Researcher: The target is a bacterial Peptidase M15: MGDLSKDFSRNEFSCKCGCGLDDVNPALITVLQDLRDWFRQPVTINSGCRCYDHNEAVQKKANPNYIANSSKSQHMLCAAADIVVKGISAGEVSRHLDIQYPNQCGIGSYNSFTHIDVRQRKARW

The starting binder is a nanobody, numbered sequentially along its chain: QVQLQESGGGLVQAGGSLRLSCAASGNSYVLDDAGWYRQAPGKEREFVAAIFGDGSTDYADSVKGRFTISRDNAKNTVYLQMNSLKPEDTAVYYCASEDGDYWGQGTQVTVSS

Predicted structure:
Amino acid sequence: MGDLSKDFSRNEFSCKCGCGLDDVNPALITVLQDLRDWFRQPVTINSGCRCYDHNEAVQKKANPNYIANSSKSQHMLCAAADIVVKGISAGEVSRHLDIQYPNQCGIGSYNSFTHIDVRQRKARW
Amino acid sequence: QVQLQESGGGLVQAGGSLRLSCAASGNSYVLDDAGWYRQAPGKEREFVAAIFGDGSTDYADSVKGRFTISRDNAKNTVYLQMNSLKPEDTAVYYCASEDGDYWGQGTQVTVSS
């Protein structure tokens, strides 16, 4: 039993820098719990909330001229998660999310994980 | 205003190589998290490769070991080095920024047998 839903706890979403940012958007939890119930497999949160300092430090290490753009703020808004569903490919996860939320949410297609965020507009990549 | 522009596509024989480029322009915009996607006629767009701000990468299984994504921060450009090309790699290749807000126009890659 998690403290946010049946299968999800707040600490799974905290910023990896250790600052304590974990103010996760409840709509994201609803999406993830529905996804968990559909696949009936554990969902791992690879990345959730990302504070400004952590995001800035990571990006500027690779590019010292980095300037954050508004598109990356979904993790900084605690409205996004990079997830892995045990035994289910990233492609299957993203396809399922696209079918369930055809006119909203950001869904990013990768091989090692799926990005999902609860923005009110549709974005796919 | 941000623009992504792909280049480097063309016709190549199977077993050959191409390097695609994706250059970002627009004031202070920096192309940090970026990816390559491709779409063959009659098929859905599929993931090819991504590079993230921390320098880590991700690849579709179908291209691992043959394709390499990289970034040149001085040029604000992301590259896709494609080696050992196969006819099944034939597609329009698109560059995209994180969150899917910026896409290039696409560059055609055609691999003949």
């Amino acid at each position: 039993m998690g403290d946010l839903s049946k299968d999800f706890s707040r600490n799974e979403f905290s910023c990896k820098c250790g600052c304590g940012l974990d103010d996760v958007n409840p709509a994201l939890i609803t999406v993830l719990q529905d996804l968990r119930d559909w696949f009936r497999q554990p969902v791992t949160i690879n990345s959730g909330c990302r504070c400004y300092d952590h995001n800035e430090a990571v990006q500027k290490k690779a590019n010292p001229n980095y300037i954050a753009n508004s598109s990356k703020s979904q993790h900084m808004l605690c409205a996004a998660a990079d997830i892995v569903v045990k035994g289910i490919s990233a492609g299957e996860v993203s396809r399922h999310l696209d079918i369930q939320y055809p006119n909203q949410c950001g869904i990013g297609s990768y091989n090692s994980f799926t990005h999902i965020d609860v923005r009110q507009r549709k974005a796919r990549w | 205003q941000v623009q992504l522009q792909e280049s480097g596509g063309g016709l190549v024989q199977a077993g050959g190589s191409l390097r695609l480029s994706c250059a970002a322009s627009g004031n202070s915009y920096v192309l940090d998290d970026a990816g390559w996607y491709r779409q063959a006629p009659g098929k859905e767009r599929e993931f090819v490769a991504a590079i993230f701000g921390d320098g880590s990468t991700d690849y579709a299984d179908s291209v691992k070991g043959r394709f390499t994504i990289s970034r040149d921060n001085a040029k604000n450009t992301v590259y896709l080095q494609m080696n050992s090309l196969k006819p099944e790699d034939t597609a329009v290749y698109y560059c995209a920024s994180e969150d899917g807000d910026y896409w290039g126009q696409g560059t055609q890659v055609t691999v003949s047998s």

Modeller: All the structures and outcomes here are computed predictions, untested by experiment.

Researcher: Do the binder mutations S56→G in CDR2 and D99→E in CDR3 improve affinity?

Modeller: Yes, predicted affinity improves, and this candidate becomes the reference. Position 56 makes no lasting contact either way. D99 rests against target S71, whereas E99, one carbon longer, forms a salt bridge with target R119, hydrogen-bonds to S73 and the Q74 backbone, and lies against H115 and W125. That reach probably outweighs staying near the target's negative D117, though the mutations aren't tested separately.

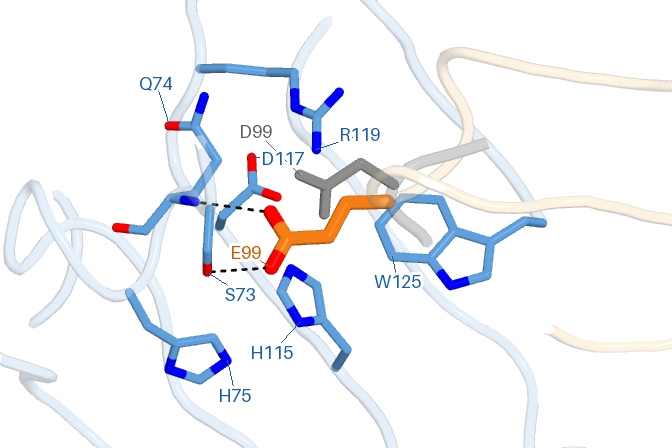
D99→E, with the old side chain gray, the new one orange, and target residues including S73, H115, R119 and W125 blue. Each close-up shows one of several predicted models, with close polar atoms joined by dashes; the text follows the consensus of the predictions, so the two can differ.

Researcher: Do A50→M, D58→S and G100→L tighten or loosen the complex?

Modeller: They greatly loosen the modelled complex, leaving no reliable binding position. In the reference's CDR2, A50 sits against target Y110, and D58 hydrogen-bonds to the target's N111–S112 backbone and S112 side chain. G100 in CDR3 grazes target W125. Serine may be too short for those bonds, or the larger residues may crowd their sites.

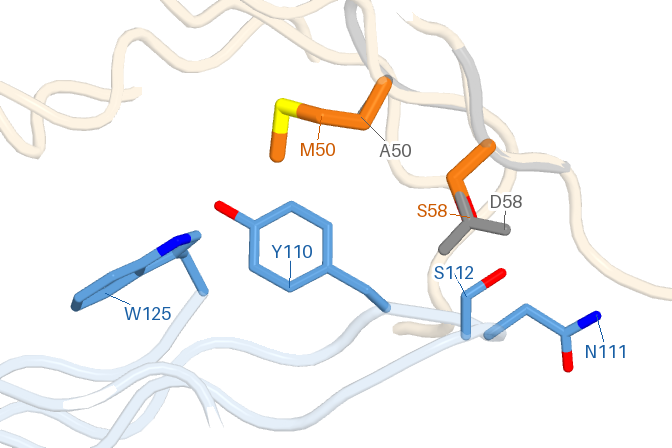
D58→S and A50→M laid onto the reference pose, with target Y110, N111, S112 and W125.

Researcher: After G53→K and G100→A, does the binder attach better?

Modeller: No, it's predicted to attach far less well, with no dependable placement. Neither glycine has a firm target contact to lose. Glycine permits backbone bends that other residues resist, so loop shape may be the cause.

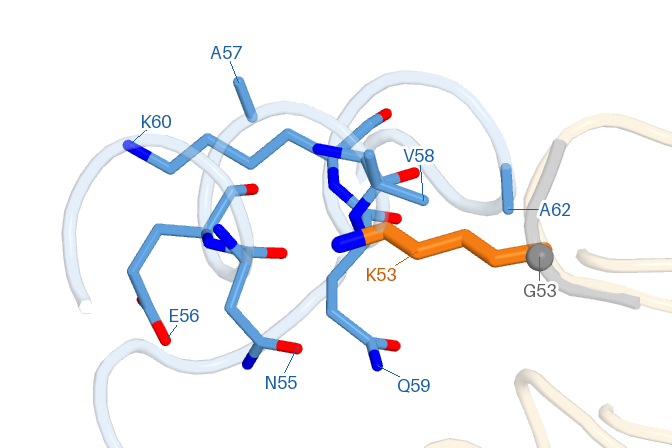
G53→K laid onto the reference pose, with target residues including V58, Q59 and A62.

Researcher: Do D32→Q, G53→P and D58→Y give better affinity than the reference has?

Modeller: No, far poorer predicted affinity, and the binder's position is uncertain. In the reference, D32 of CDR1 hydrogen-bonds to target Q59. Glutamine removes its charge, proline constrains CDR2, and tyrosine replaces the small carboxylate beside target N111 and S112 with a bulky ring. Any of these could contribute.

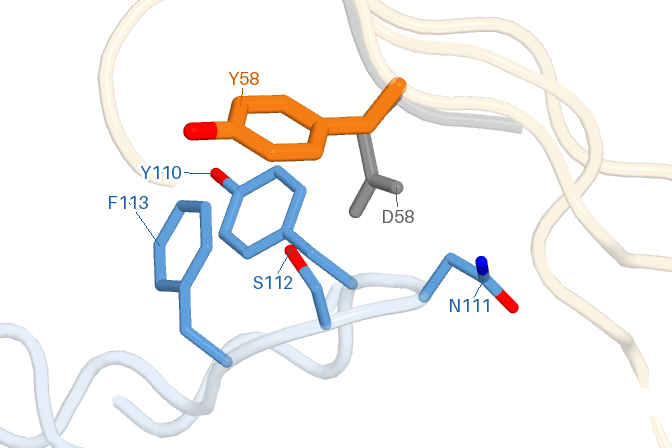
D58→Y with target Y110, N111, S112 and F113.

Researcher: In which direction do S28→T, F52→M and E99→D push binding?

Modeller: Downward, in the prediction. T28 in CDR1 retains serine's contacts with target I67 and S70, and M52 in CDR2 lies against target Y110 and F113 as phenylalanine does. D99 keeps only a backbone hydrogen bond to target R119. The shorter acid, unable to make glutamate's side-chain contacts, is the likeliest cause.

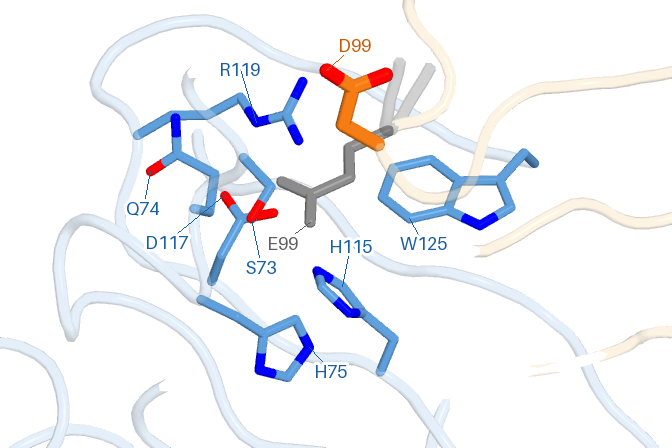
E99→D with target residues including S73, H115, R119 and W125.

Researcher: Is affinity improved by S28→L, D58→S and Y59→L?

Modeller: No, predicted affinity drops sharply, and no trustworthy complex emerges. Binder S28 and Y59 bond through their backbones, to target S70 and N111 respectively, which leucine could do in principle. Losing the D58 carboxylate is a more direct threat, though it isn't isolated.

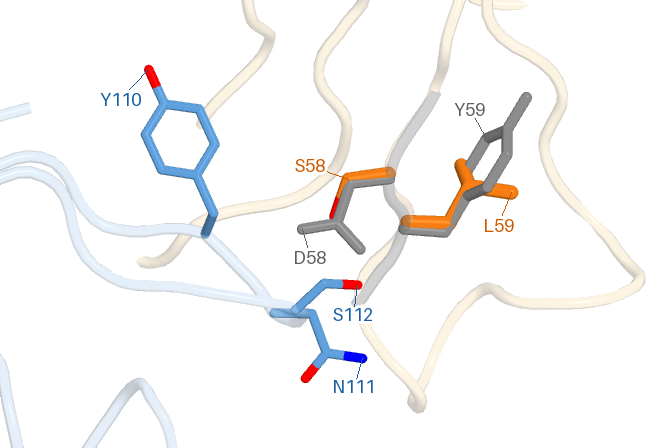
D58→S and Y59→L laid onto the reference pose, with target Y110, N111 and S112.

Researcher: Is the complex tighter or looser with S28→L and G100→N?

Modeller: Much looser, as modelled. L28 gives up serine's contacts with target I67 and S70 and only brushes N65 and Y66. N100 finds no steady partner, and binder R45 and E98 lose hydrogen bonds to the target backbone. The larger side chains may be shifting the whole fit.

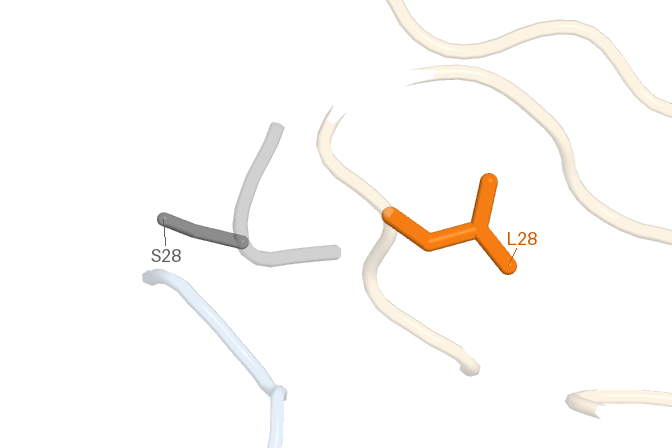
S28→L, with the earlier binder laid onto the new pose and no target residue near enough to draw.

Researcher: Does the binder attach better with V30→W and D58→M?

Modeller: No, its predicted attachment is far weaker, without a credible docking position. V30 in CDR1 rests on target N63, where tryptophan may not fit. Methionine at 58 cannot match aspartate's hydrogen bonds to target N111 and S112.

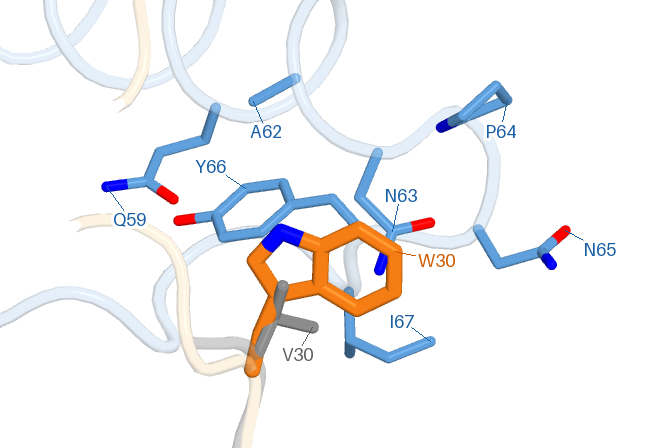
V30→W laid onto the reference pose, with target residues including N63, Y66 and I67.

Researcher: Do V30→G and G100→S beat the reference on affinity?

Modeller: No, computed affinity is far poorer. Without valine's side chain, position 30 only skims target N63 and Y66, while S100 loses glycine's slight touch on target W125. Binder E98 and W103 gain hydrogen bonds to the target backbone, but these apparently don't compensate.

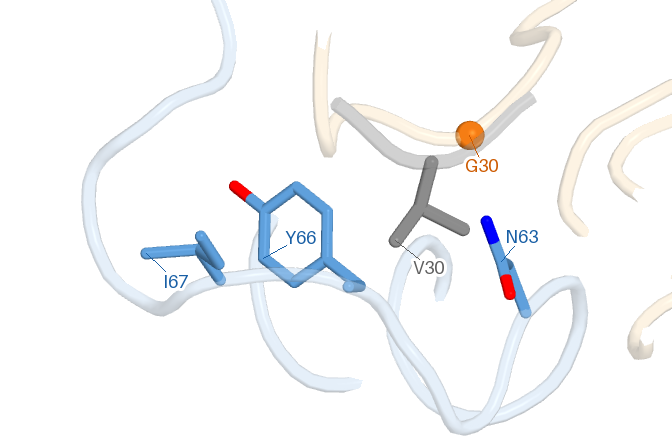
V30→G with target N63, Y66 and I67.

Researcher: Which way do S28→T, F52→I and E99→D move binding?

Modeller: Predicted binding goes down. T28 stays on target I67 but loses the bond to S70, and I52 touches target F113 but no longer Y110. D99 again lacks the salt bridge to target R119, which supports the idea that this acid needs glutamate's length.

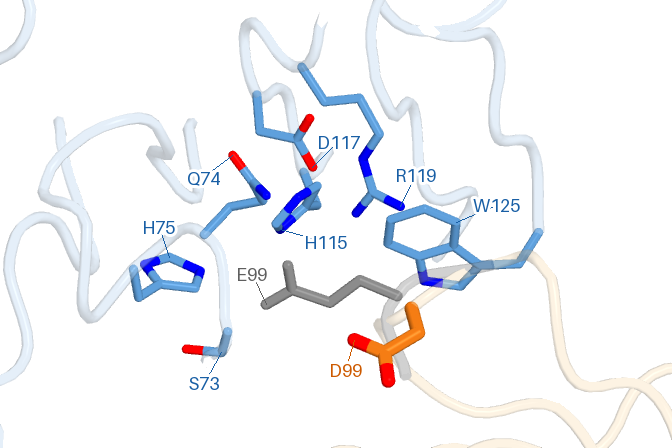
E99→D with target residues including Q74, D117, R119 and W125.

Researcher: Do S28→E and A50→S improve affinity?

Modeller: No, predicted affinity drops. E28 lies against target N65 and I67, but the backbone bond to target S70 is gone. S50 still meets target Y110, though a hydroxyl may suit that aromatic neighbour less than alanine's methyl does.

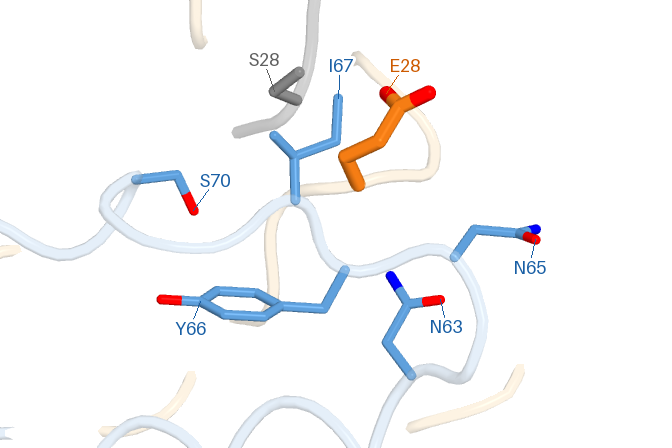
S28→E with target residues including N65, I67 and S70.

Researcher: Do D32→F, A34→M and E99→F tighten or loosen the complex?

Modeller: They loosen the modelled complex considerably. F32 trades a hydrogen bond to target Q59 for contact with V58, and position 34 in CDR1 stays clear of the target. F99 leans on target K72 and S73, but its ring cannot supply glutamate's salt bridge or side-chain hydrogen bonds. This site seems to need polar chemistry as well as reach.

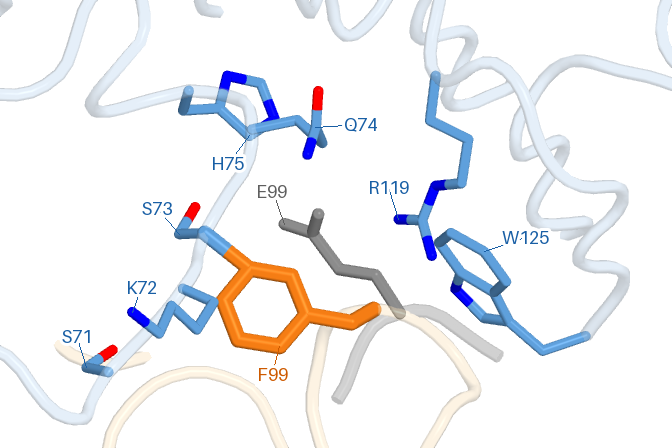
E99→F with target residues including K72, S73 and R119.

Researcher: After V30→T, L31→I and F52→M, does the binder attach better?

Modeller: Yes, it's predicted to attach better, so this candidate is the new reference. Threonine has valine's shape but carries a hydroxyl. Where V30 rests on target N63, T30 lies against Y66, hydrogen-bonds to the I67 backbone and bonds to S70 through its own backbone. Position 31 stays out of contact, and M52 preserves the contacts with target Y110 and F113. T30 is the most plausible contributor, though it isn't tested alone.

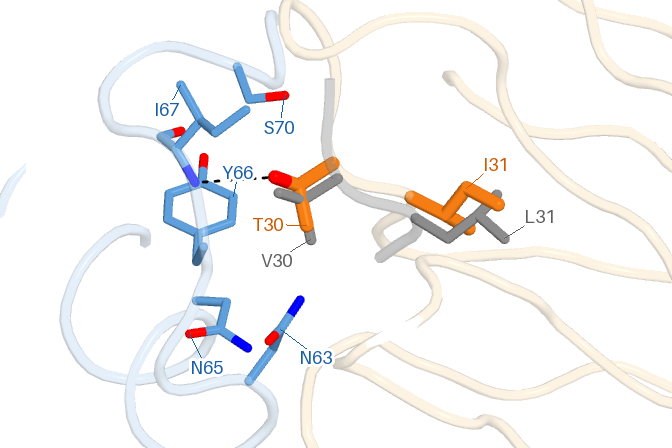
V30→T and L31→I with target residues including Y66, I67 and S70.

Researcher: Do Y29→E and A50→N give better affinity than this reference has?

Modeller: No, far poorer predicted affinity. Position 29 in CDR1 goes from grazing target I67 and S70 to grazing N63, and N50 still meets target Y110. These contacts don't explain so large a fall, although placing a polar amide against that ring could be costly.

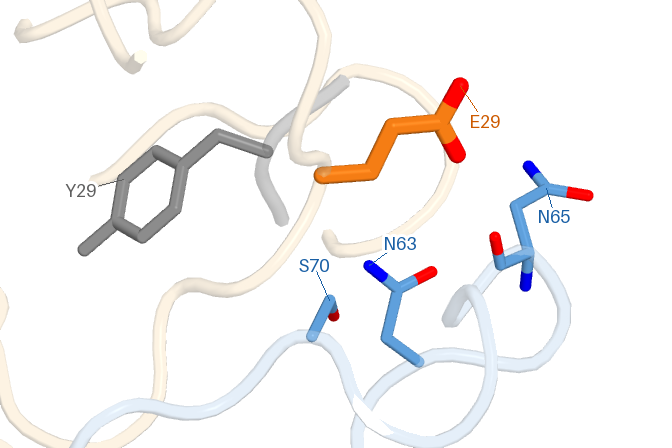
Y29→E with target N63, N65 and S70.

Researcher: In which direction do S28→D, E98→D and G100→E push binding?

Modeller: Steeply downward, by prediction. D28 remains marginal. D98 in CDR3 swaps a hydrogen bond to the target K72 backbone for contact with W125. E100 reaches target K72 and R121, but binder E99 loses its hold on target S73 and H115. Even with new salt bridges from binder D32 and D33 to target R50, disturbing E99 may cost more than is gained.

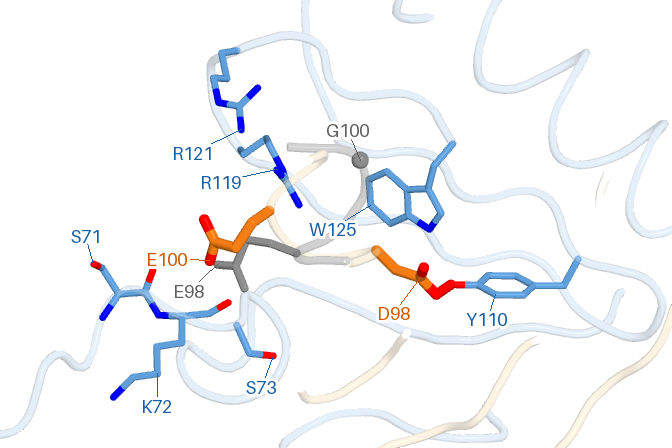
E98→D and G100→E, with the earlier binder laid onto the new pose and target residues including K72, R121 and W125.

Researcher: Does affinity improve with N27→F, D58→H and Y59→S?

Modeller: No, predicted affinity falls heavily, and the binder has no convincing placement. N27 in CDR1 has only a glancing contact with target I67, whereas D58 and Y59 secure CDR2 to target N111 and S112. Every candidate replacing D58 has been this hard to place, which suggests the aspartate matters, although other mutations always accompany it.

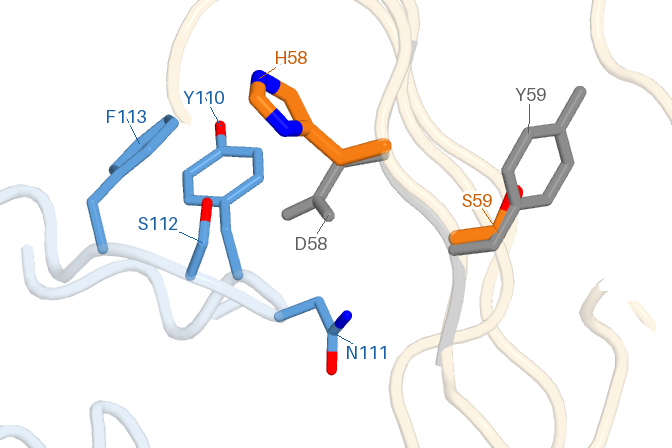
D58→H and Y59→S with target Y110, N111, S112 and F113.

Researcher: Do S28→T and E98→F tighten or loosen the complex?

Modeller: They tighten the modelled complex, and the candidate becomes the reference. T28, like serine, just brushes target I67 and S70. F98 gives up the hydrogen bond to the target K72 backbone and only grazes S70. Elsewhere, binder Y29 settles against target S70 and binder N73 gains a hydrogen bond to target N63, while binder D32 loses its bond to target Q59. The benefit may be indirect, since the mutated residues' own contacts don't account for it.

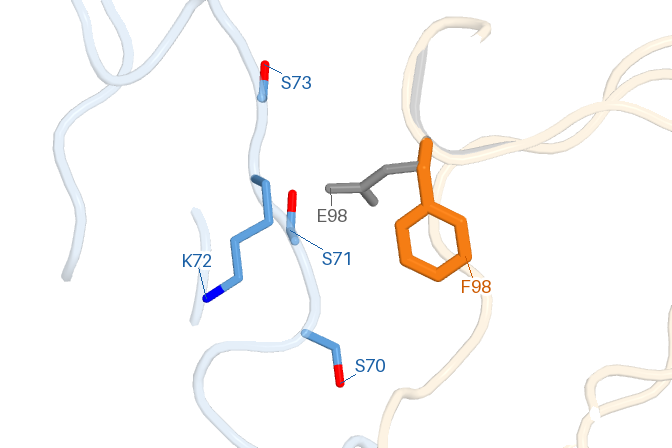
E98→F with target S70, S71, K72 and S73.

Researcher: Does the binder attach better after E99→N and D101→E?

Modeller: No, it's predicted to attach much less well. E101 in CDR3 keeps aspartate's salt bridges to target R119 and R121. N99, shorter and uncharged, retains only the backbone bond to R119, so losing glutamate is the more likely cause.

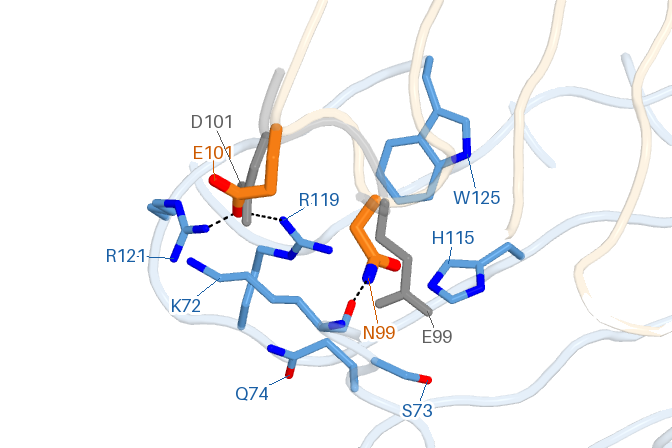
E99→N and D101→E with target residues including S73, R119 and R121.

Researcher: Which design is best overall?

Modeller: The one carrying S28→T, V30→T, L31→I, F52→M, S56→G, E98→F and D99→E. It's predicted to bind far better than the starting nanobody, with a confidently modelled interface: QVQLQESGGGLVQAGGSLRLSCAASGNTYTIDDAGWYRQAPGKEREFVAAIMGDGGTDYADSVKGRFTISRDNAKNTVYLQMNSLKPEDTAVYYCASFEGDYWGQGTQVTVSS

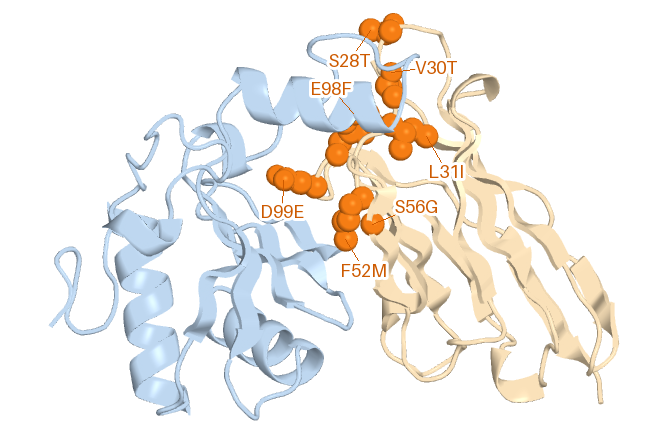
The final complex, with the target pale blue, the binder pale orange and the side chains that differ from the start as orange spheres.

Researcher: What does this target want from a binder?

Modeller: The predictions favor glutamate at binder position 99, long enough to reach target S73 and R119, and an acid at 101 facing target R119 and R121. In CDR2 they favor aspartate at 58 for target N111 and S112, alanine at 50 against Y110, and methionine or phenylalanine at 52 across Y110 and F113. In CDR1, threonine at 30 suits the target's Y66–S70 loop, with serine or threonine at 28. The binder's framework also contributes: Y37, F47 and W103 cover target S109–N111 and W125, while D61 and N73 hydrogen-bond to target N111 and N63 respectively.

The predictions argue against replacing binder D58 or the glycines at 53 and 100, putting a larger or polar residue at 50, and shortening or neutralizing E99. Since every candidate combines mutations, these preferences are inferred from recurring patterns and contacts.